The surface in play on DivK, a polar-differentiation response regulator from Bacteroidota, combines helices and neighboring loops, with hydrophobic side chains lying among charged and polar ones. The binder covering it is a nanobody. Every structure and binding effect here is a model's prediction, presumably a sensible guess but never a measurement.

The target sequence, possibly one domain of the protein: MEYNWSEKNILIAEDVDVNYRFLEKILQDTGANILRVMDGKEAVDFCKKHDEVDLVLMDIQMPGMDGFEASKAIKSIRHDLPIIAQTAHAIEGGREKGLESGCDEYIVKPININKMYATIDKYFSPVA

The starting nanobody, numbered sequentially rather than by an antibody scheme: QVQLAESGGGLVQAGGSLRLSCAASGRTFRIYGEGWFRQAPGKERDFVAGIIVDDGDTYYADSVKGRFTITRDNYKNTLYLQMDSLKPEDTAVYYCKGMAIDPKRKTISDVWGQGTLVTVSS

Predicted structure:
């Protein structure tokens, strides 16, 4: 299924350039506008200054500010902003513990590209 | 299944050079990008350098810019890291990492090598 997100702004919090380039590449076909920050603090600061962000992809494994702490801080400013966490492994306590931090969804690596698209689209297409 | 094997580590004097290799083998996956990471004792694993296979774009951590060079031989499926002007703070276990695409499952996964030790003496 082809997605059209040309009016959407996706913020990607990712500190490793090769990982970012992959995400940018797989999202290019949707028409989404891609924005990047390189740590959790920058993600919080960006969301404070830019109300046009429609969704955040948050790499939990970034150094510095914990991605869960950043997600919670962003939600305190932008309650309705969807935040999708990317993680290398399932977290003890699972999805419920991550959701307490303000993340709306998890994508566990290895990333299934079609599932990632479908997960994002849930927040861009409120009624199918 | 892609497997990565590092080689070329060792002991070297400060100011010296080493070249690390990372050979990729296994059944056919497409490798989107590769990189080098390092972990000093008691520290987190840090990014060193990365390369996008198709376009050859390279990336470097600020701490190694101008001293390290990442290259890839796409025919041999081998990644290299040329390390010049080595410093004691470059002492670490160096890991190569590949981003492998499974086109049938439409998944991308990280594949890591076993690591090779680089020790830089003062």
């Amino acid at each position: 299924m082809e997605y059209n997100w040309s009016e959407k702004n996706i913020l990607i919090a990712e500190d490793v350039d090769v990982n970012y380039r992959f995400l940018e590449k797989i999202l290019q076909d949707t028409g989404a506008n891609i924005l990047r920050v390189m740590d959790g603090k920058e993600a919080v600061d960006f969301c404070k200054k830019h109300d046009e962000v429609d969704l955040v992809l948050m790499d939990i494994q970034m150094p510095g500010m914990d991605g869960f702490e950043a997600s919670k801080a962003i939600k305190s400013i932008r309650h309705d902003l969807p935040i999708i966490a990317q993680t290398a492994h399932a977290i003890e306590g699972g999805r419920e513990k991550g959701l307490e931090s303000g993340c709306d969804e998890y994508i566990v690596k290895p990333i299934n590209i079609n599932k990632m698209y479908a997960t994002i689209d849930k927040y861009f297409s409120p009624v199918a | 299944q892609v497997q990565l094997a590092e080689s070329g580590g060792g002991l070297v004097q400060a100011g010296g050079s080493l070249r690390l290799s990372c050979a990729a083998s296994g059944r056919t996956f497409r490798i989107y990008g590769e990189g080098w990471f390092r972990q000093a004792p008691g520290k987190e694993r840090d990014f060193v350098a990365g390369i996008i296979v198709d376009d050859g774009d390279t990336y470097y951590a600020d701490s190694v810019k101008g001293r390290f060079t990442i290259t890839r031989d796409n025919y041999k499926n081998t990644l290299y890291l040329q390390m010049d002007s080595l410093k004691p703070e470059d002492t670490a276990v160096y890991y190569c990492k590949g981003m492998a695409i499974d086109p049938k499952r439409k998944t991308i996964s990280d594949v890591w090598g076993q690591g090779t030790l680089v020790t830089v003496s003062s």

The binder's CDR1 and CDR2 meet the helix bearing target V18, R21, F22 and K25, while CDR3 reaches F22 and runs alongside target P110 to I113. Each mutant is made from, and compared with, the current lead, initially the starting design.

## Two neighbors in CDR1

What does Y32I/G33R do? It is predicted to weaken binding greatly. Binder Y32 lies against target R21, F22 and K25 and hydrogen-bonds to the R21 backbone, while G33 only grazes target V18. The mutant cannot be placed reliably. Arginine may be too bulky for the glycine's spot, but the two effects cannot be separated.

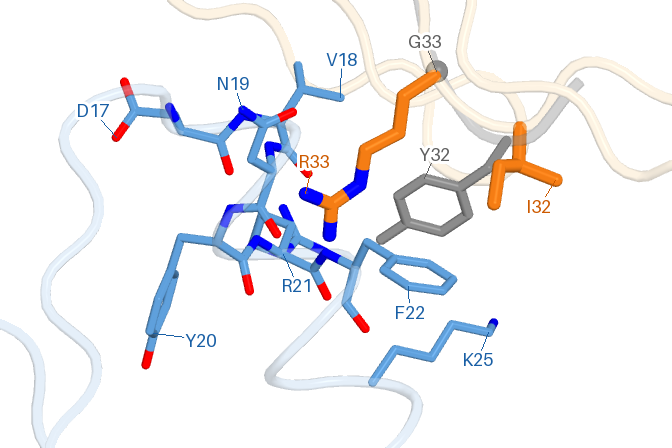
Y32I/G33R laid onto the earlier pose near target V18, R21, F22 and K25, with old side chains gray, new ones orange and target residues blue. Each close-up shows one of several predicted models, with close polar atoms joined by dashes; the discussion ignores those that don't recur across predictions.

## Alanine in CDR3

How does I108A fare? The calculation favors it, and it becomes the current lead. Like isoleucine, alanine touches target F22 and forms a backbone hydrogen bond with target I111. Binder I101 now also reaches F22, perhaps because the loop settles differently.

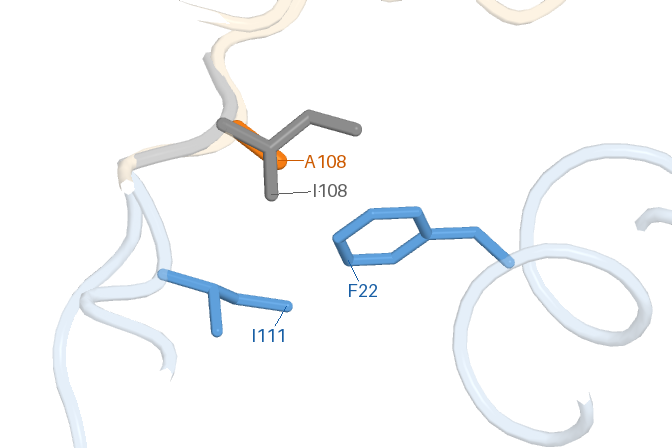
I108A beside target F22 and I111.

## A longer acid

What happens with D57E/A108I? This mutant is inferior by the score. In CDR2, E57 keeps the salt bridge to target R21, and binder I108 makes the same contacts as alanine. The contacts offer no explanation, though undoing the previous substitution plausibly contributes.

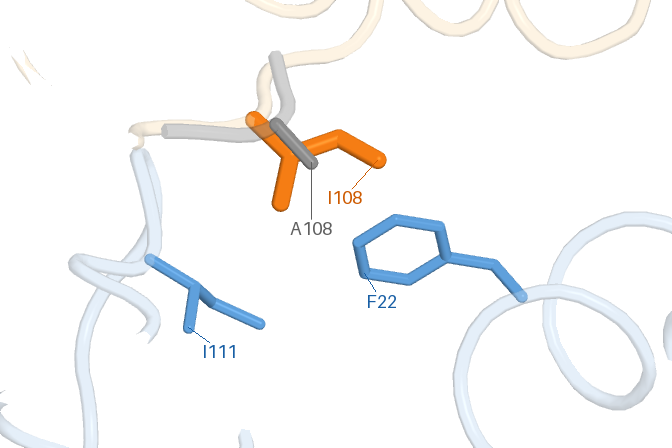
A108I next to target F22 and I111.

## Phenylalanine and valine

Does Y32F/A108V shift the prediction? The score is essentially level, so the current lead stays. Binder F32 still rests on target R21, F22 and K25 but has no hydroxyl to bond with the R21 backbone. Binder V108 adds contact with target I113. Either both changes matter little or they cancel.

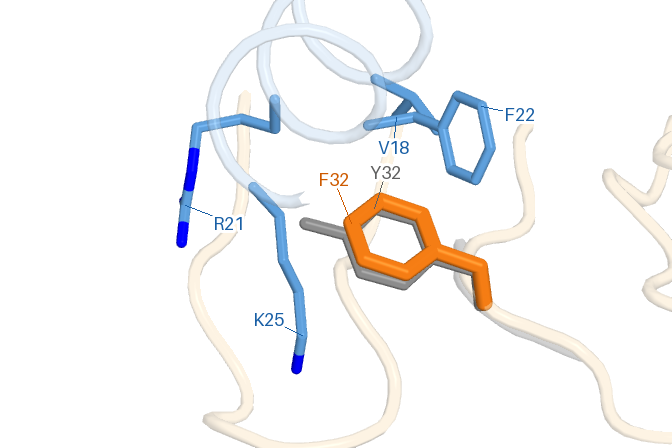
Y32F among target V18, R21, F22 and K25.

## A ring at 108

What about A108Y? Predicted binding is about the same, and alanine stays. Tyrosine keeps the old contacts, packs against target K109, I111 and I113, and hydrogen-bonds to target Q86. Binder R105 also gains a hydrogen bond to target N112. A large ring apparently fits, but extra contacts need not bring an advantage.

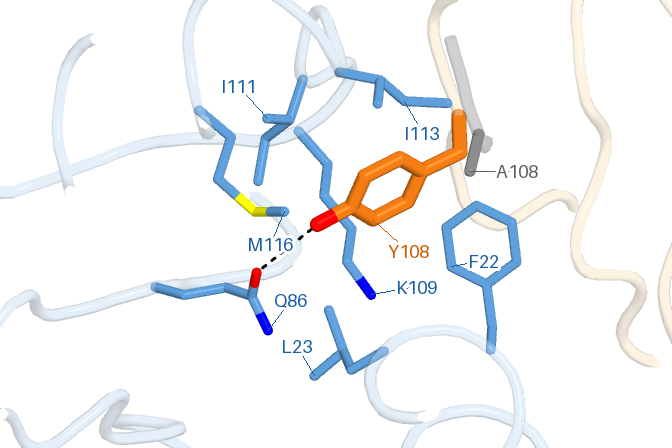
A108Y with target F22, Q86, K109, I111 and I113.

## A charge at 108

How does the model treat A108E? It makes this mutant far less likely to bind. Glutamate retains the F22 and I111 contacts and adds a salt bridge to target K109, while binder Y32 loses its bond to the target R21 backbone. Stripping water from a carboxylate beside hydrophobic F22 probably costs more than the salt bridge returns.

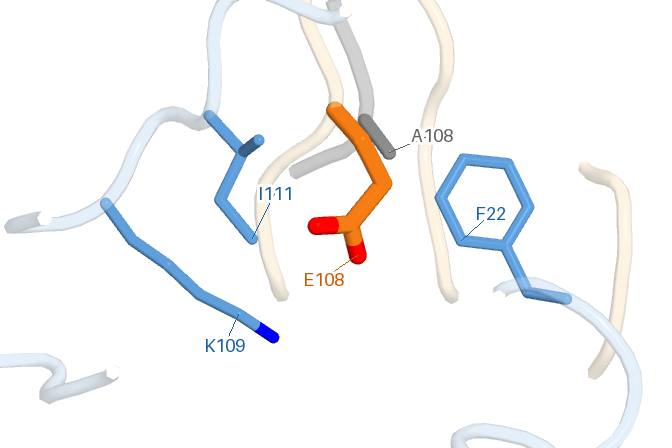
A108E near target F22, K109 and I111.

## Tryptophan in CDR2

What is the effect of Y59W? The calculation strongly disfavors it. Binder Y59 packs against target D17 and R21 and hydrogen-bonds to R21, whereas the mutant has no dependable pose. Tryptophan is larger and lacks the hydroxyl, and either difference could upset the fit.

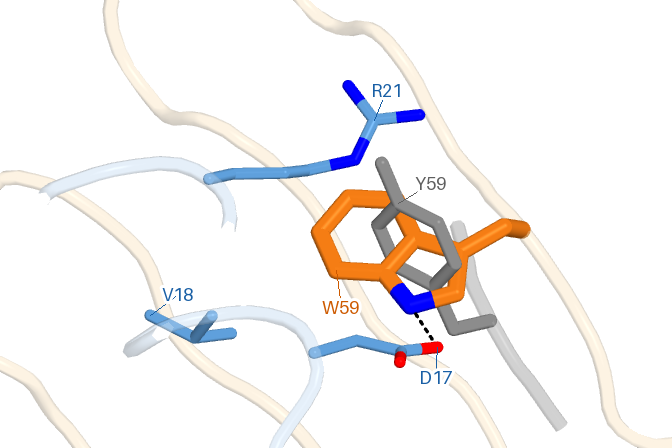
Y59W by target D17, V18 and R21.

## Paired tryptophans

And D57W/Y59W? It is far inferior by the score, and the model cannot settle on a binding arrangement. Binder D57's salt bridge to target R21 is removed along with the tyrosine. Since Y59W alone already has a large effect, this says little about position 57.

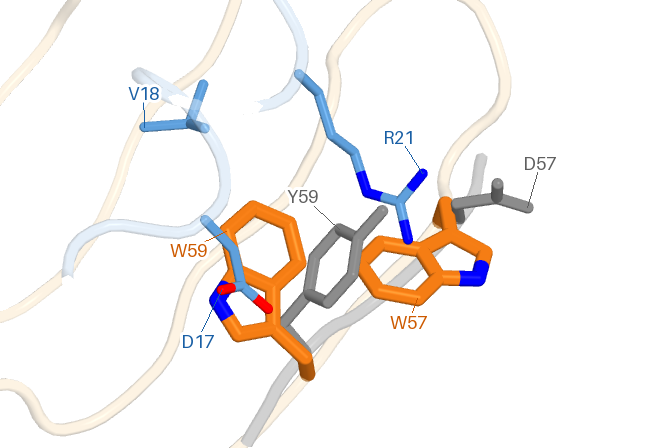
D57W/Y59W around target D17, V18 and R21.

## Leucine in CDR1

Where does Y32L land? It is about as likely to bind, by the model, and is not kept. Leucine holds on to target F22 and K25 but leaves R21, and binder T107 loses target N112. In possible compensation, binder F47 meets target V16, Y59 meets target V18, and D54 forms a salt bridge with target K25. Position 32 seems not to require a ring.

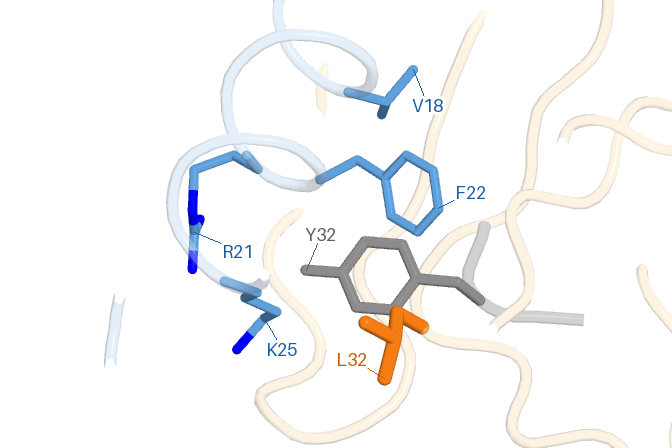
Y32L facing target V18, R21, F22 and K25.

## Across the three loops

What comes of Y32I/D55G/Y59E/K97Y? Binding is predicted to weaken sharply, and no trustworthy pose emerges. Binder Y32, D55 and Y59 all engage target R21, through hydrogen bonds or, for D55, a salt bridge. Binder K97 only brushes target V16 and N19. Changing so many partners of R21 may be responsible, but no single substitution can be blamed.

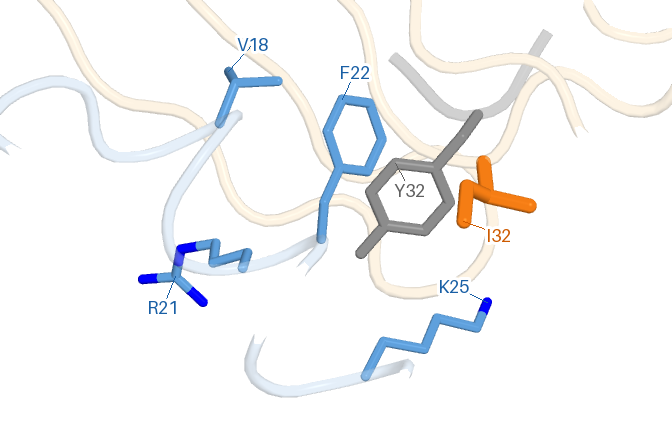
Y32I alongside target V18, R21, F22 and K25.

## Two hydroxyls removed

How does Y32F/T107I compare? It is superior by the score and becomes the current lead. Binder F32 keeps the packing on target R21, F22 and K25 without the hydrogen bond. Binder I107 keeps target N112 and exchanges I111 for P110, a good partner for a nonpolar side chain. Binder K106 gains packing on target I113, and F37 loses target V16. The earlier level result with F32 hints that T107I matters, without isolating it.

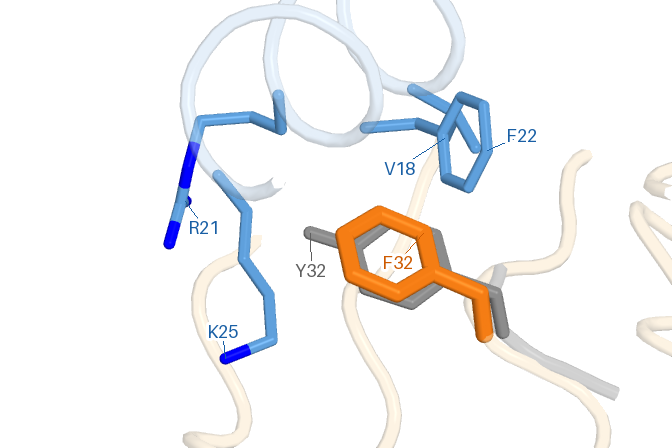
Y32F against target V18, R21, F22 and K25.

## A ring at 99

What does M99Y bring? It is predicted to strengthen binding and is carried forward. In CDR3, methionine touches target N19 and F22, and tyrosine adds target V18 and a hydrogen bond to N19. Binder K97 also bonds to N19, and framework residues F37 and F47 meet target V16, although binder K106 stops packing on target I113. A ring with a polar group seems well matched to this mixed patch.

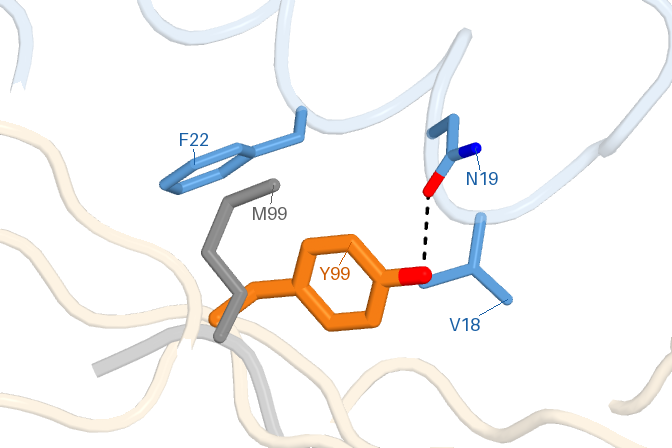
M99Y with target V18, N19 and F22.

## Proline and phenylalanine

How does I52P/Y59F turn out? By the model it is much less likely to bind, and its pose is uncertain. Binder I52 normally packs against target V18 and R21, and proline may distort its strand. Binder F59 cannot make tyrosine's hydrogen bond to R21. Either or both could be responsible.

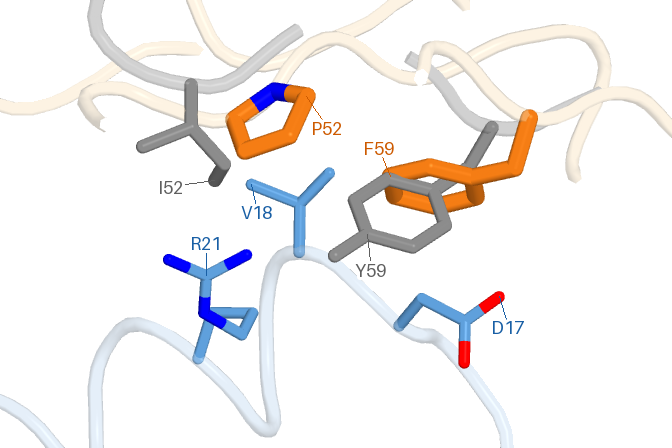
I52P/Y59F laid onto the earlier pose by target D17, V18 and R21.

## Along CDR3

What follows from K106V/I107Y/A108V/S109V? The calculation disfavors it heavily. The backbone bonds to target I113 and I111 survive, but binder V106 loses target N114, Y107 loses target P110, and V108 loses target I26. Binder V109 gives up serine's faint contacts. Elsewhere, binder K97, Y99 and D110 lose contacts with target N19, F22 and K109, respectively. This widespread loosening seems to outweigh a new salt bridge from binder D54 to target K25.

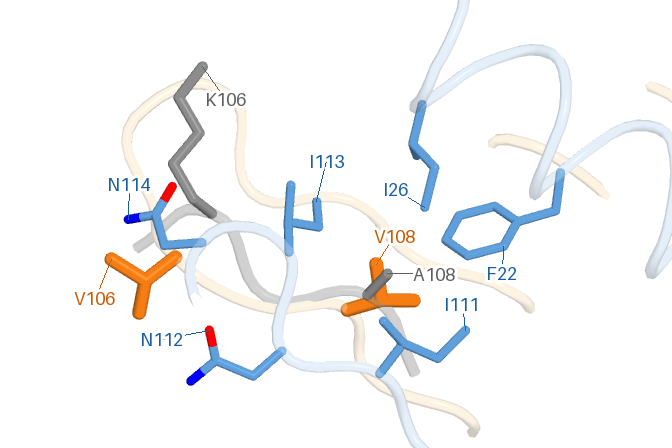
K106V and A108V near target F22, I26 and I111 to N114.

## CDR2 and CDR3 together

What does I52V/D54E/Y99W/A100V do? This mutant is favored by the calculation and becomes the current lead. Binder E54 forms a salt bridge with target K25, which the shorter aspartate does not steadily reach in the preceding design. Binder W99 packs against target V18 and F22 and still hydrogen-bonds to N19. Binder V52 keeps target R21 but loses V18, which Y59 picks up, and V100, like alanine, scarcely meets target F22. Binder F37 and I107 lose target V16 and P110, respectively. The salt bridge and larger ring may help, but neither is tested alone.

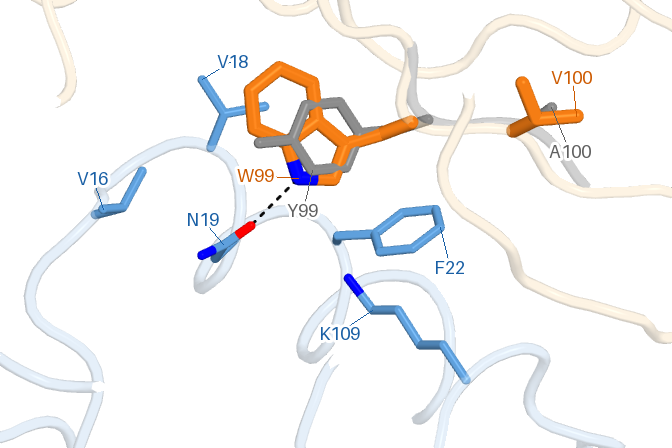
Y99W and A100V near target V18, N19 and F22.

## Two methionines

What is predicted for I101M/A108M? Weaker binding is expected. Binder M101 loses isoleucine's contact with target F22, while M108 matches alanine's contacts with target F22, I26, I111 and I113. Binder Y59, K106 and I107 also slip from target V18, N114 and N112, respectively. Flexible methionines may brace the loop less well.

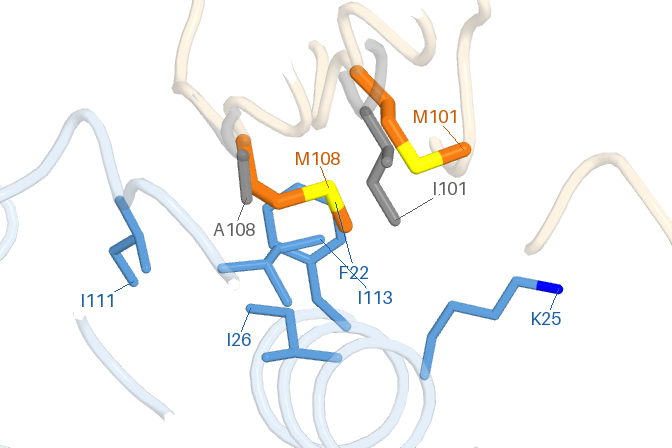
I101M/A108M around target F22, I26, I111 and I113.

## Moving a negative charge

How does Y59F/I101E/A108L/D110N rank? It is far inferior by the score. Binder F59 loses target V18 and the hydrogen bond to R21, L108 loses target I26 and I113, and N110 gives up the salt bridge to target K109. Binder W99 leaves target F22, and K97 no longer bonds to target N19. Binder E101 gains a salt bridge to target K25 but puts a charge against F22. A few new packing contacts apparently cannot offset all this.

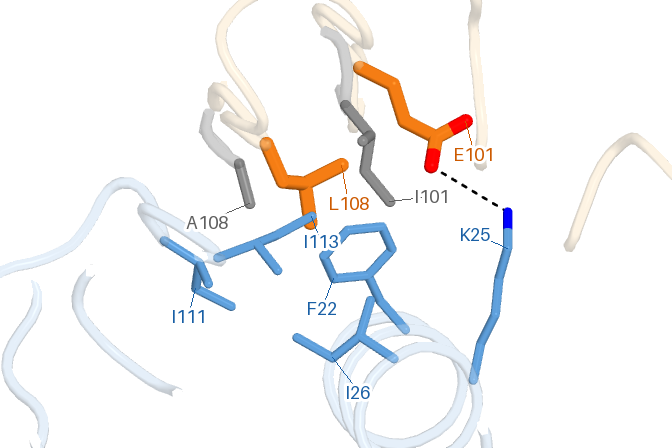
I101E and A108L beside target F22, K25, I26 and I113.

## An acid and three aliphatics

What about D57E/W99L/I101V/K106M? The model makes it less likely to bind. Binder E57 now hardly reaches target R21, and L99 packs on target V18, N19 and F22 without a hydrogen bond. Binder V101 keeps F22, M106 adds packing on target I113, and other packing contacts come and go. The lost polar bonds are plausible causes, though neither is isolated.

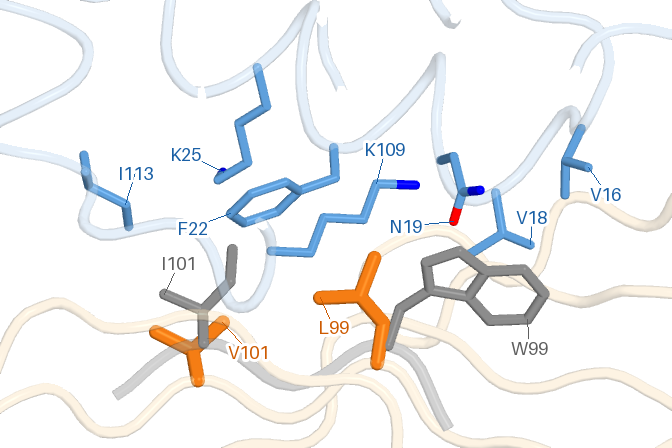
W99L and I101V near target V18, N19, F22 and K25.

## What this surface wants

The best design carries Y32F/I52V/D54E/M99W/A100V/T107I/I108A. It is far superior to the start by the score, and its interface is modelled with confidence.

Its sequence: QVQLAESGGGLVQAGGSLRLSCAASGRTFRIFGEGWFRQAPGKERDFVAGIVVEDGDTYYADSVKGRFTITRDNYKNTLYLQMDSLKPEDTAVYYCKGWVIDPKRKIASDVWGQGTLVTVSS

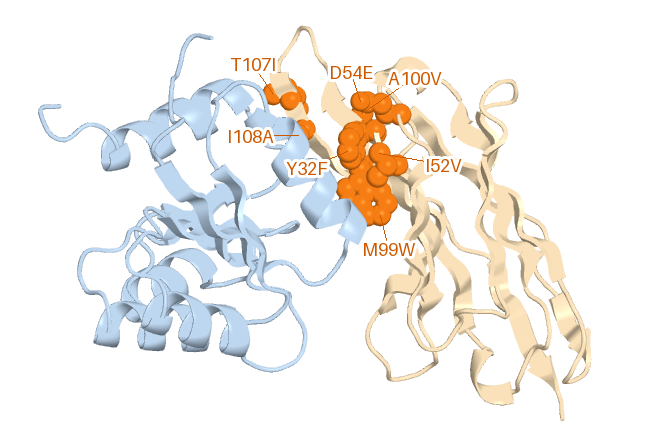
The whole final complex, with the target pale blue, the binder pale orange and side chains that differ from the start as orange spheres.

The predictions favor nonpolar cover for target F22, supplied by binder positions 32, 99, 101 and 108. Position 32 accepts tyrosine, phenylalanine or leucine. Position 99 does best with an aromatic side chain that can also hydrogen-bond to target N19. At 108, alanine is preferred to isoleucine and tyrosine is tolerated, but glutamate is strongly disfavored.

Around that center, the favored design pairs acids with the target's basic residues: binder D55 and D57 with R21, E54 with K25, and D110 with K109. Binder Y59 also holds R21 and is worth keeping, since every mutant replacing it fares far worse, although only tryptophan is tested alone. Binder positions 106 and 108 anchor CDR3 through backbone bonds to target I113 and I111, with isoleucine between them at 107.

The calculations argue against placing charge next to target F22, stripping R21 of its polar partners, or assuming that more contacts mean stronger predicted binding.